A nanobody against an archaeal YbaK domain protein

The target was an archaeal protein containing a YbaK/aminoacyl-tRNA synthetase-associated domain. Its site combined helical surfaces, bearing both hydrophobic and acidic side chains, with an exposed strand edge and adjoining loops.

Target sequence: MGILQLKLIKELLDGNKIFYNVSEHEPVYTSEQAARVRGVDLKTGVKALVLRREDGGYVMGLVAGDRKIDLKKLAGVVGTKKLRLASPQEVLEITGCEVGSVHPFGNLHGLPVYLDSSILENDMVNFNAGLHTVSIQMKAKDLIKVIKPVIDSFSRL

Starting nanobody, numbered sequentially along the chain: QVQLVETGGGSVQAGDSLTLSCAASERTSSIYKMGWYRQVPGKEREPVAALYLPVGLTNYADSVEGRFTISRDNAKNTMYLRMSSLKPEDTAVYYCAAIGLRNGRGAYLYWGQGTQVTVSS

Computed backbone of the complex, before any changes:
């Protein structure tokens, strides 16, 4: 399932004439492992979190690798009473990706995407491309161009 | 808002073919992704095949690639899973699933009731 996600990402980025780097590496499962393997600052990582609304709908939240999502703030931005993180099984069912390998292109899954403004403090960002062994690096502004997310503040250190 | 109705399950012998159907109640423009999952008792559901709308791309689990084909008839609002060269390992309850959109509220995951497929050696 994850190899098709990488293909879909490449088609999306190429179709938008976006420059990006692809790297293969040993499997990574945490933001800290990913930063170490990539040789980059933790803050340049993009965590893609699948969240469930109280009414059963799903959305995606993007936060920098060194930050924690503030679910209460994000719930306000989304316009719902409560949000919770999706379970590993829900993540797999919605995205076709394992937890820790989810890519930030929630638009490829039909998910509304919310992007935390801390990500924009980086010129370049790094993220898993649907596999624990593959990363993509690209400009943060190009990520926004392709995803067209709702941008707000919903993270903390 | 989306109801999914599955048909076509049954018992077959190894090497046989079987086609599952999934009829959806909602218009296809509100459905973003459709797919098939399967579940063996005591294990979690696993993805089998997916069809990404509107781009029309398909995705398969490694264990079924080359043997299973997902397709869709837009006129009938029906998705199919054609399963060929069936193995005893394919024995499971098969679920149809869809991701539908509700204007700005999010993506919603809908499930069918499941249909049993049994493959005897």

Every structure and effect described here came from computation rather than measurement. Each variant was made from, and compared with, the best design so far, called the incumbent.

Y32F/Y52T/G106N/L109V in the binder was predicted to weaken binding severely. No reliable complex emerged, so no single mutation could be blamed. In CDR2, Tyr52 had packed against target Leu4 and Leu8 and hydrogen-bonded to Gln5, a reach that threonine probably could not match.

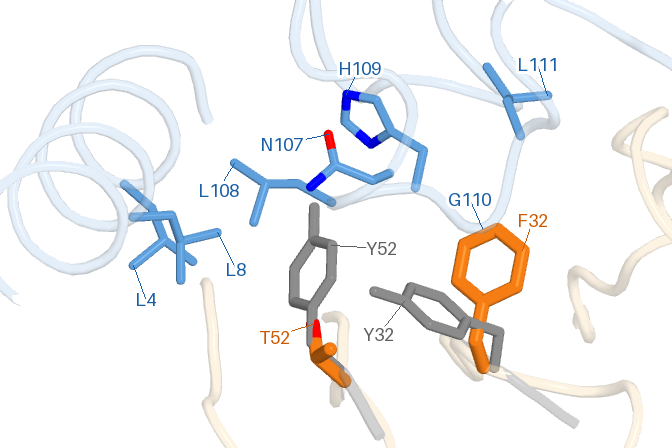
Y32F and Y52T, laid onto the earlier pose near target Leu4, Leu8 and Leu108, with old side chains gray, new ones orange and target residues blue. In every panel, a dashed line is a polar contact in that particular model; a bond that most other predictions lack is treated as absent in the text.

Once K33L/L101I/L109P was made, the binder was expected to grip far more loosely, and its placement became uncertain. In CDR3, Leu101 had rested on target Gly110 and Leu109 on target Ile94. Proline restricts the backbone and may have distorted the loop.

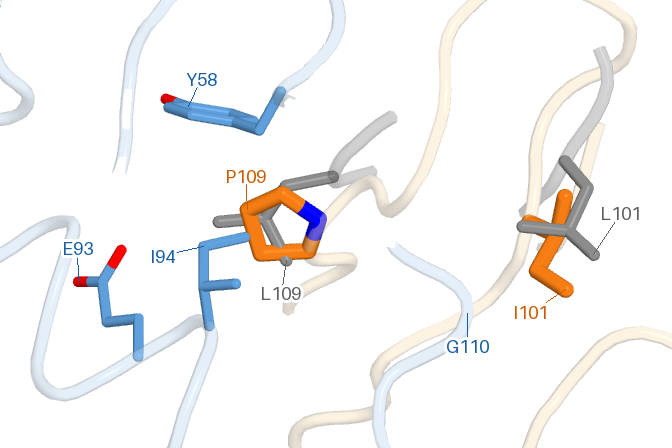
L109P and L101I near target Ile94 and Gly110.

L57P/R105Y/Y108E appeared to impair predicted binding greatly, leaving no dependable pose. Binder Leu57 had touched target Leu8, while CDR3 Arg105 had formed a salt bridge, and Tyr108 a hydrogen bond, with target Asp55. Removing a positive charge and adding a negative one beside that aspartate was plausibly unfavorable.

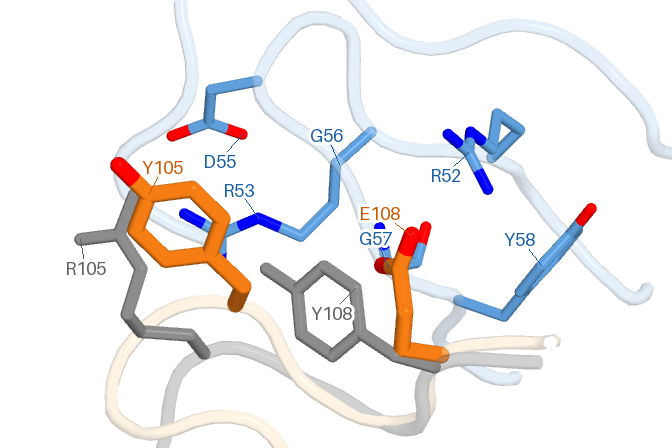
R105Y and Y108E near target Arg53, Asp55 and Gly56.

The complex with the K33V variant was modelled as tighter, and this design became the incumbent. In CDR1, Lys33 had only grazed the target from Glu93 to Gly96, whereas valine packed against target Met1 and His109. The pose shifted, bringing binder Val55 onto target Leu108 and binder Leu57 onto target Glu11. A compact hydrophobic group seemed to seat better here than a long, charged one.

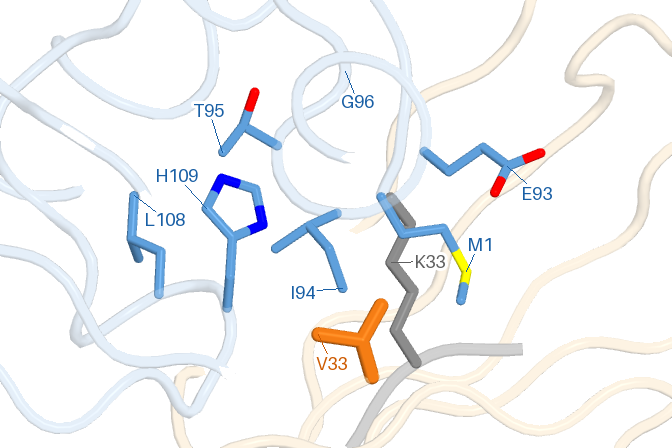
K33V with target Met1, Glu93, Ile94 and His109.

With G106N, the binder was predicted to bind less tightly. Gly106 in CDR3 had lain lightly against the target's strand edge. Asparagine gained packing and a hydrogen bond with target Arg53, but binder Tyr52 lost target His109 and binder Leu109 lost target Ile94. The new bond apparently did not repay the disturbance elsewhere.

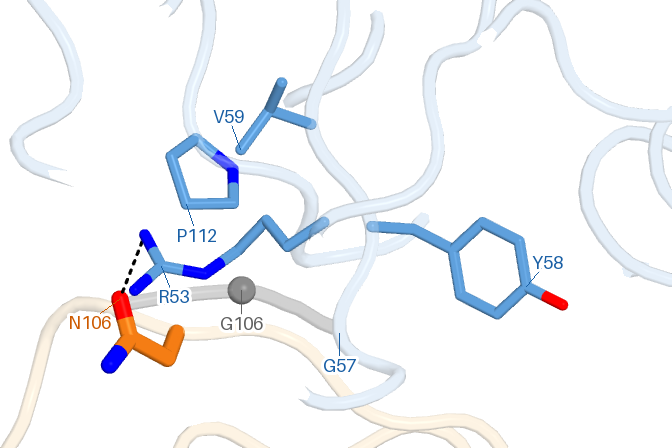
G106N with target Arg53, Gly57 and Tyr58.

In the calculations, L57Y compromised binding badly, and no credible complex remained. Leu57 in CDR2 had packed on target Leu8 and Glu11. This lone mutation suggested that the helix face accommodated a branched aliphatic group much better than a long, rigid aromatic one.

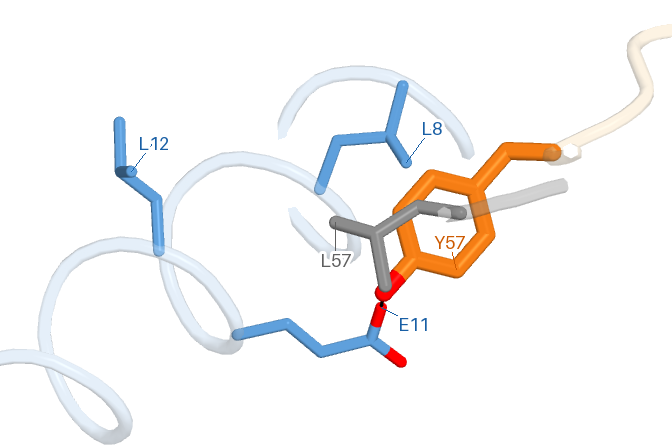
L57Y near target Leu8, Glu11 and Leu12.

Y32Q in the binder was predicted to strengthen binding and was carried forward. Glutamine at this CDR1 position lay against target Gly110, as tyrosine had, so the ring seemed dispensable. Binder Glu65 gained a salt bridge to target Lys7, while binder Tyr52 lost its hydrogen bond to target Gln5. These mixed changes did not clearly explain the gain.

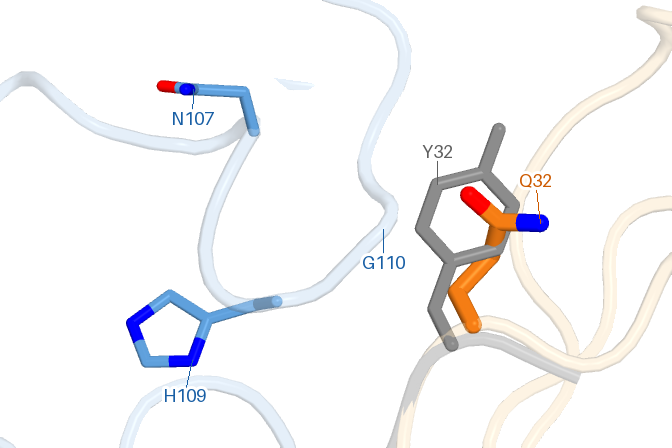
Y32Q with target Asn107, His109 and Gly110.

Once R105K/G106A/Y108F/L109I was made, the expected grip was much looser, with no trustworthy pose. Among these CDR3 positions, Tyr108 had lain over target Asp55, Gly56 and Gly57. Phenylalanine kept the ring but lacked the hydroxyl for bonding to that aspartate, a possible cause that was not isolated.

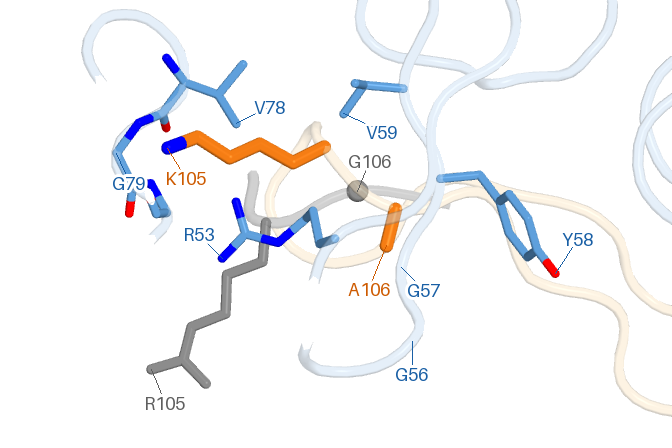
R105K and G106A, laid onto the earlier pose near target Arg53, Gly57 and Tyr58.

A50Y/Y52F/L101G/Y108K appeared to impair modelled binding sharply, and the binder could not be placed with confidence. The mutations removed binder Tyr52's capacity to bond to the backbone of target Met1, Leu101's side chain from target Pro112, and Tyr108's ring from the loop at target Asp55. Tyrosine at binder position 50 may also have crowded the target's amino terminus.

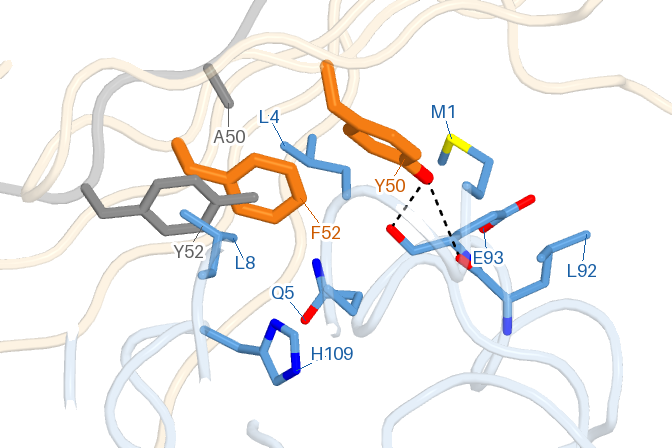
Y52F and A50Y near target Met1, Leu4, Gln5 and Leu8.

The complex with the P54I/G106A/L109I variant was computed to be tighter, making it the incumbent. In CDR2, Pro54 had made no lasting contact, but isoleucine reached target Leu108. Binder Ala106 settled on target Gly57, and binder Ile109 kept the contact with target Ile94. Framework Tyr37 and Glu44 engaged target Glu93 and Gln89, respectively, although binder Glu65 lost its salt bridge. Added nonpolar packing probably helped, but the credit could not be divided.

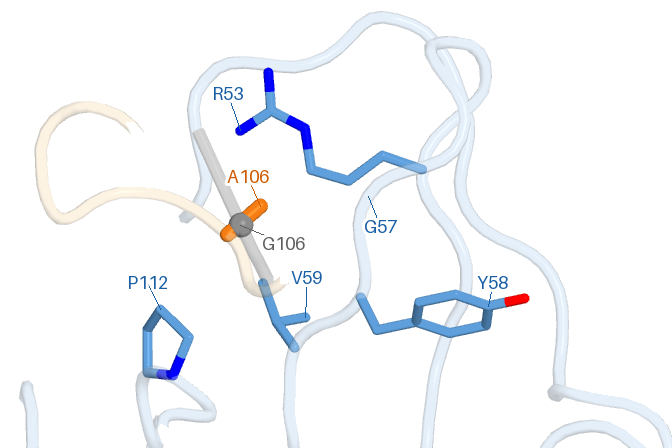
G106A with target Arg53, Gly57 and Tyr58.

With Q32Y/I54G/L101F/A106G, the binder was predicted to bind far less tightly. Tyr32 still touched target Gly110, but the two glycines gave up packing on target Leu108 and Gly57. Binder Phe101 kept target Pro112 while losing Gly110. The result was consistent with a role for the side chains recently introduced.

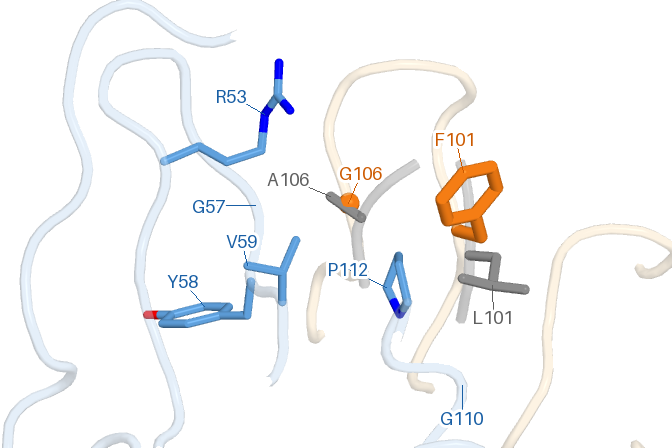
A106G and L101F with target Gly57, Gly110 and Pro112.

In the calculations, T58A boosted binding, and it was retained. This CDR2 residue bonded to target Lys7 through its backbone both before and after. Binder Tyr52 exchanged target His109 for Ile3, and binder Ile54 added target Asn107, so the benefit probably came indirectly, through a resettling of the loop.

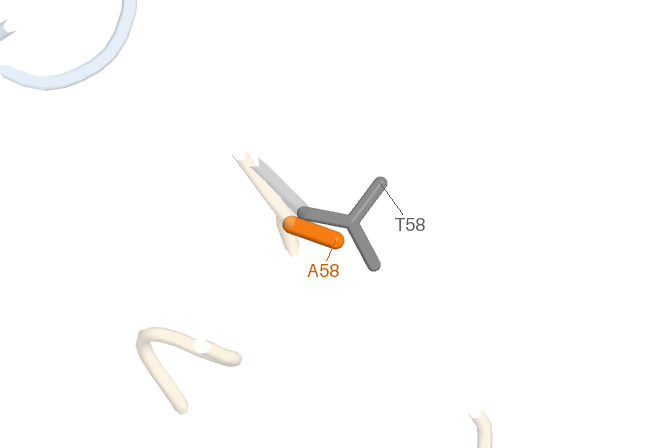
T58A, with no target residue close enough to be drawn.

N59F/I99T/L101F/Y108R in the binder was predicted to weaken binding greatly. Asn59 had bonded to the backbone of target Leu4, and Ile99 had packed on target Ile94. The binder now adopted a different pose, with Phe59 on target Lys141, Ile144 and Lys145, and Phe101 on target Val150. Its Thr99 and Arg108 found no steady partners. Losing several anchors together may have released the original site.

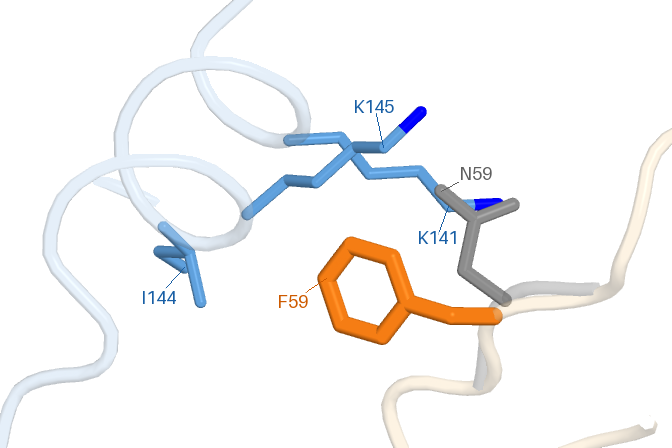
N59F with target Lys141, Ile144 and Lys145, the old binder laid onto the new pose.

Once Y52W/I54V/V55G was made, the expected grip was far looser and the pose unresolved. These CDR2 residues had together covered target Ile3, Leu8, Leu12 and Leu108. Tryptophan added bulk and removed the hydroxyl available to target Gln5, while valine and glycine withdrew hydrophobic surface, plausibly spoiling the fit.

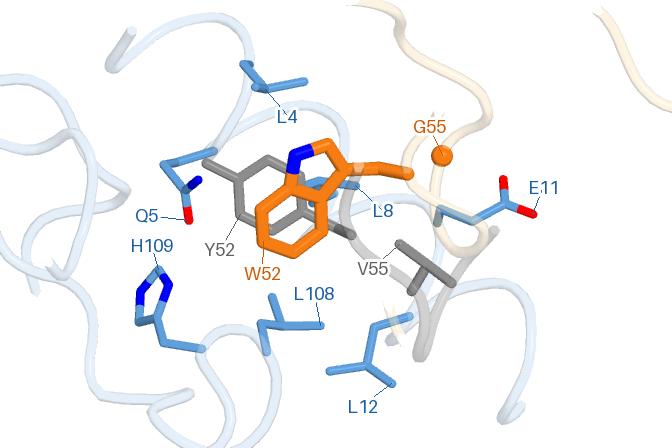
Y52W and V55G near target Gln5, Leu8, Leu12 and Leu108.

S29D/M34L/A58S/R105K appeared to improve predicted binding and replaced the incumbent. Binder positions 29 and 34 had no steady target contact before or after, and Ser58 preserved the backbone bond to target Lys7. Binder Arg105 had sat near the like-charged target Arg53; lysine only brushed it, and binder Ala106 now packed against it. Reduced repulsion was one possible explanation, though no mutation was isolated.

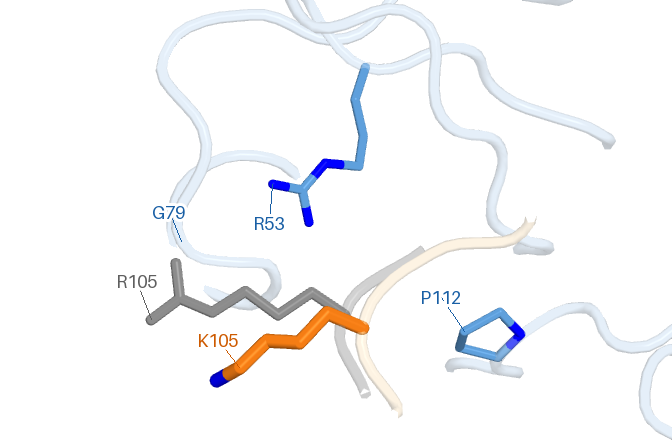
R105K with target Arg53, Gly79 and Pro112.

The complex with the I54F/N59Y/K105Y variant was modelled as much weaker, without a convincing pose. Binder Ile54 had fitted against target Asn107 and Leu108, Asn59 against target Leu4 and Lys7, and Lys105 loosely beside target Arg53. The aromatic replacements may have been too bulky.

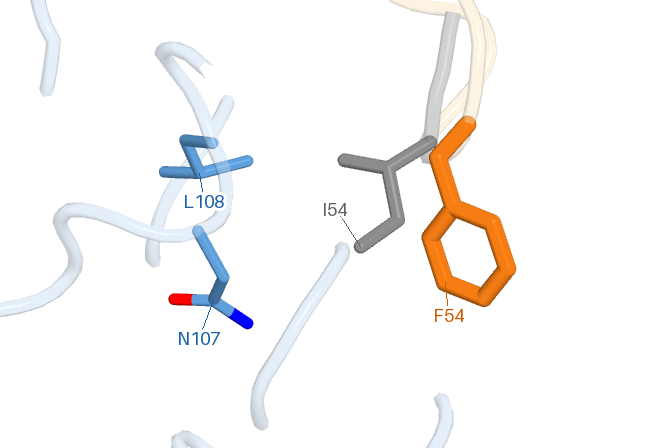
I54F, laid onto the earlier pose near target Asn107 and Leu108.

The best design was therefore the S29D/M34L/A58S/R105K variant, which also carried K33V, Y32Q and P54I/G106A/L109I. It was predicted to bind far better than the starting nanobody, through a confidently modelled interface.

Final sequence: QVQLVETGGGSVQAGDSLTLSCAASERTDSIQVLGWYRQVPGKEREPVAALYLIVGLSNYADSVEGRFTISRDNAKNTMYLRMSSLKPEDTAVYYCAAIGLRNGKAAYIYWGQGTQVTVSS

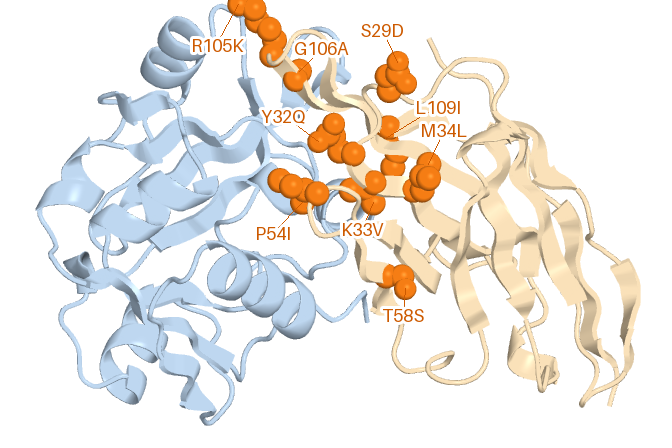
The final complex, with the target pale blue, the binder pale orange and side chains that differ from the start as orange spheres.

Overall, the predictions favored compact hydrophobic side chains on the target's helices: binder Val33 at target His109, binder Ile54, Val55 and Leu57 across target Leu108, Leu12 and Leu8, and binder Ile99 and Ile109 at target Ile94. Glutamine was preferred to tyrosine at binder position 32, and a small residue at 58, where the backbone made the contact. Along the strand edge, the favored arrangement placed a small Ala106 beside Ala107, which paired its backbone with target Tyr58.

Polar anchors completed the interface. Binder Tyr52 bonded to target Gln5, binder Tyr108 to target Asp55, and binder Asn59 to the backbone of target Leu4, while framework Tyr37, Glu44, Arg45 and Trp111 surrounded target Gln89 and Glu93. The predictions argued most directly against tyrosine at binder position 57 and asparagine at 106. Replacing either anchoring tyrosine, changing Leu101, or putting aromatic rings at 54, 59 or 105 also fared poorly, although only ever in combination with other mutations.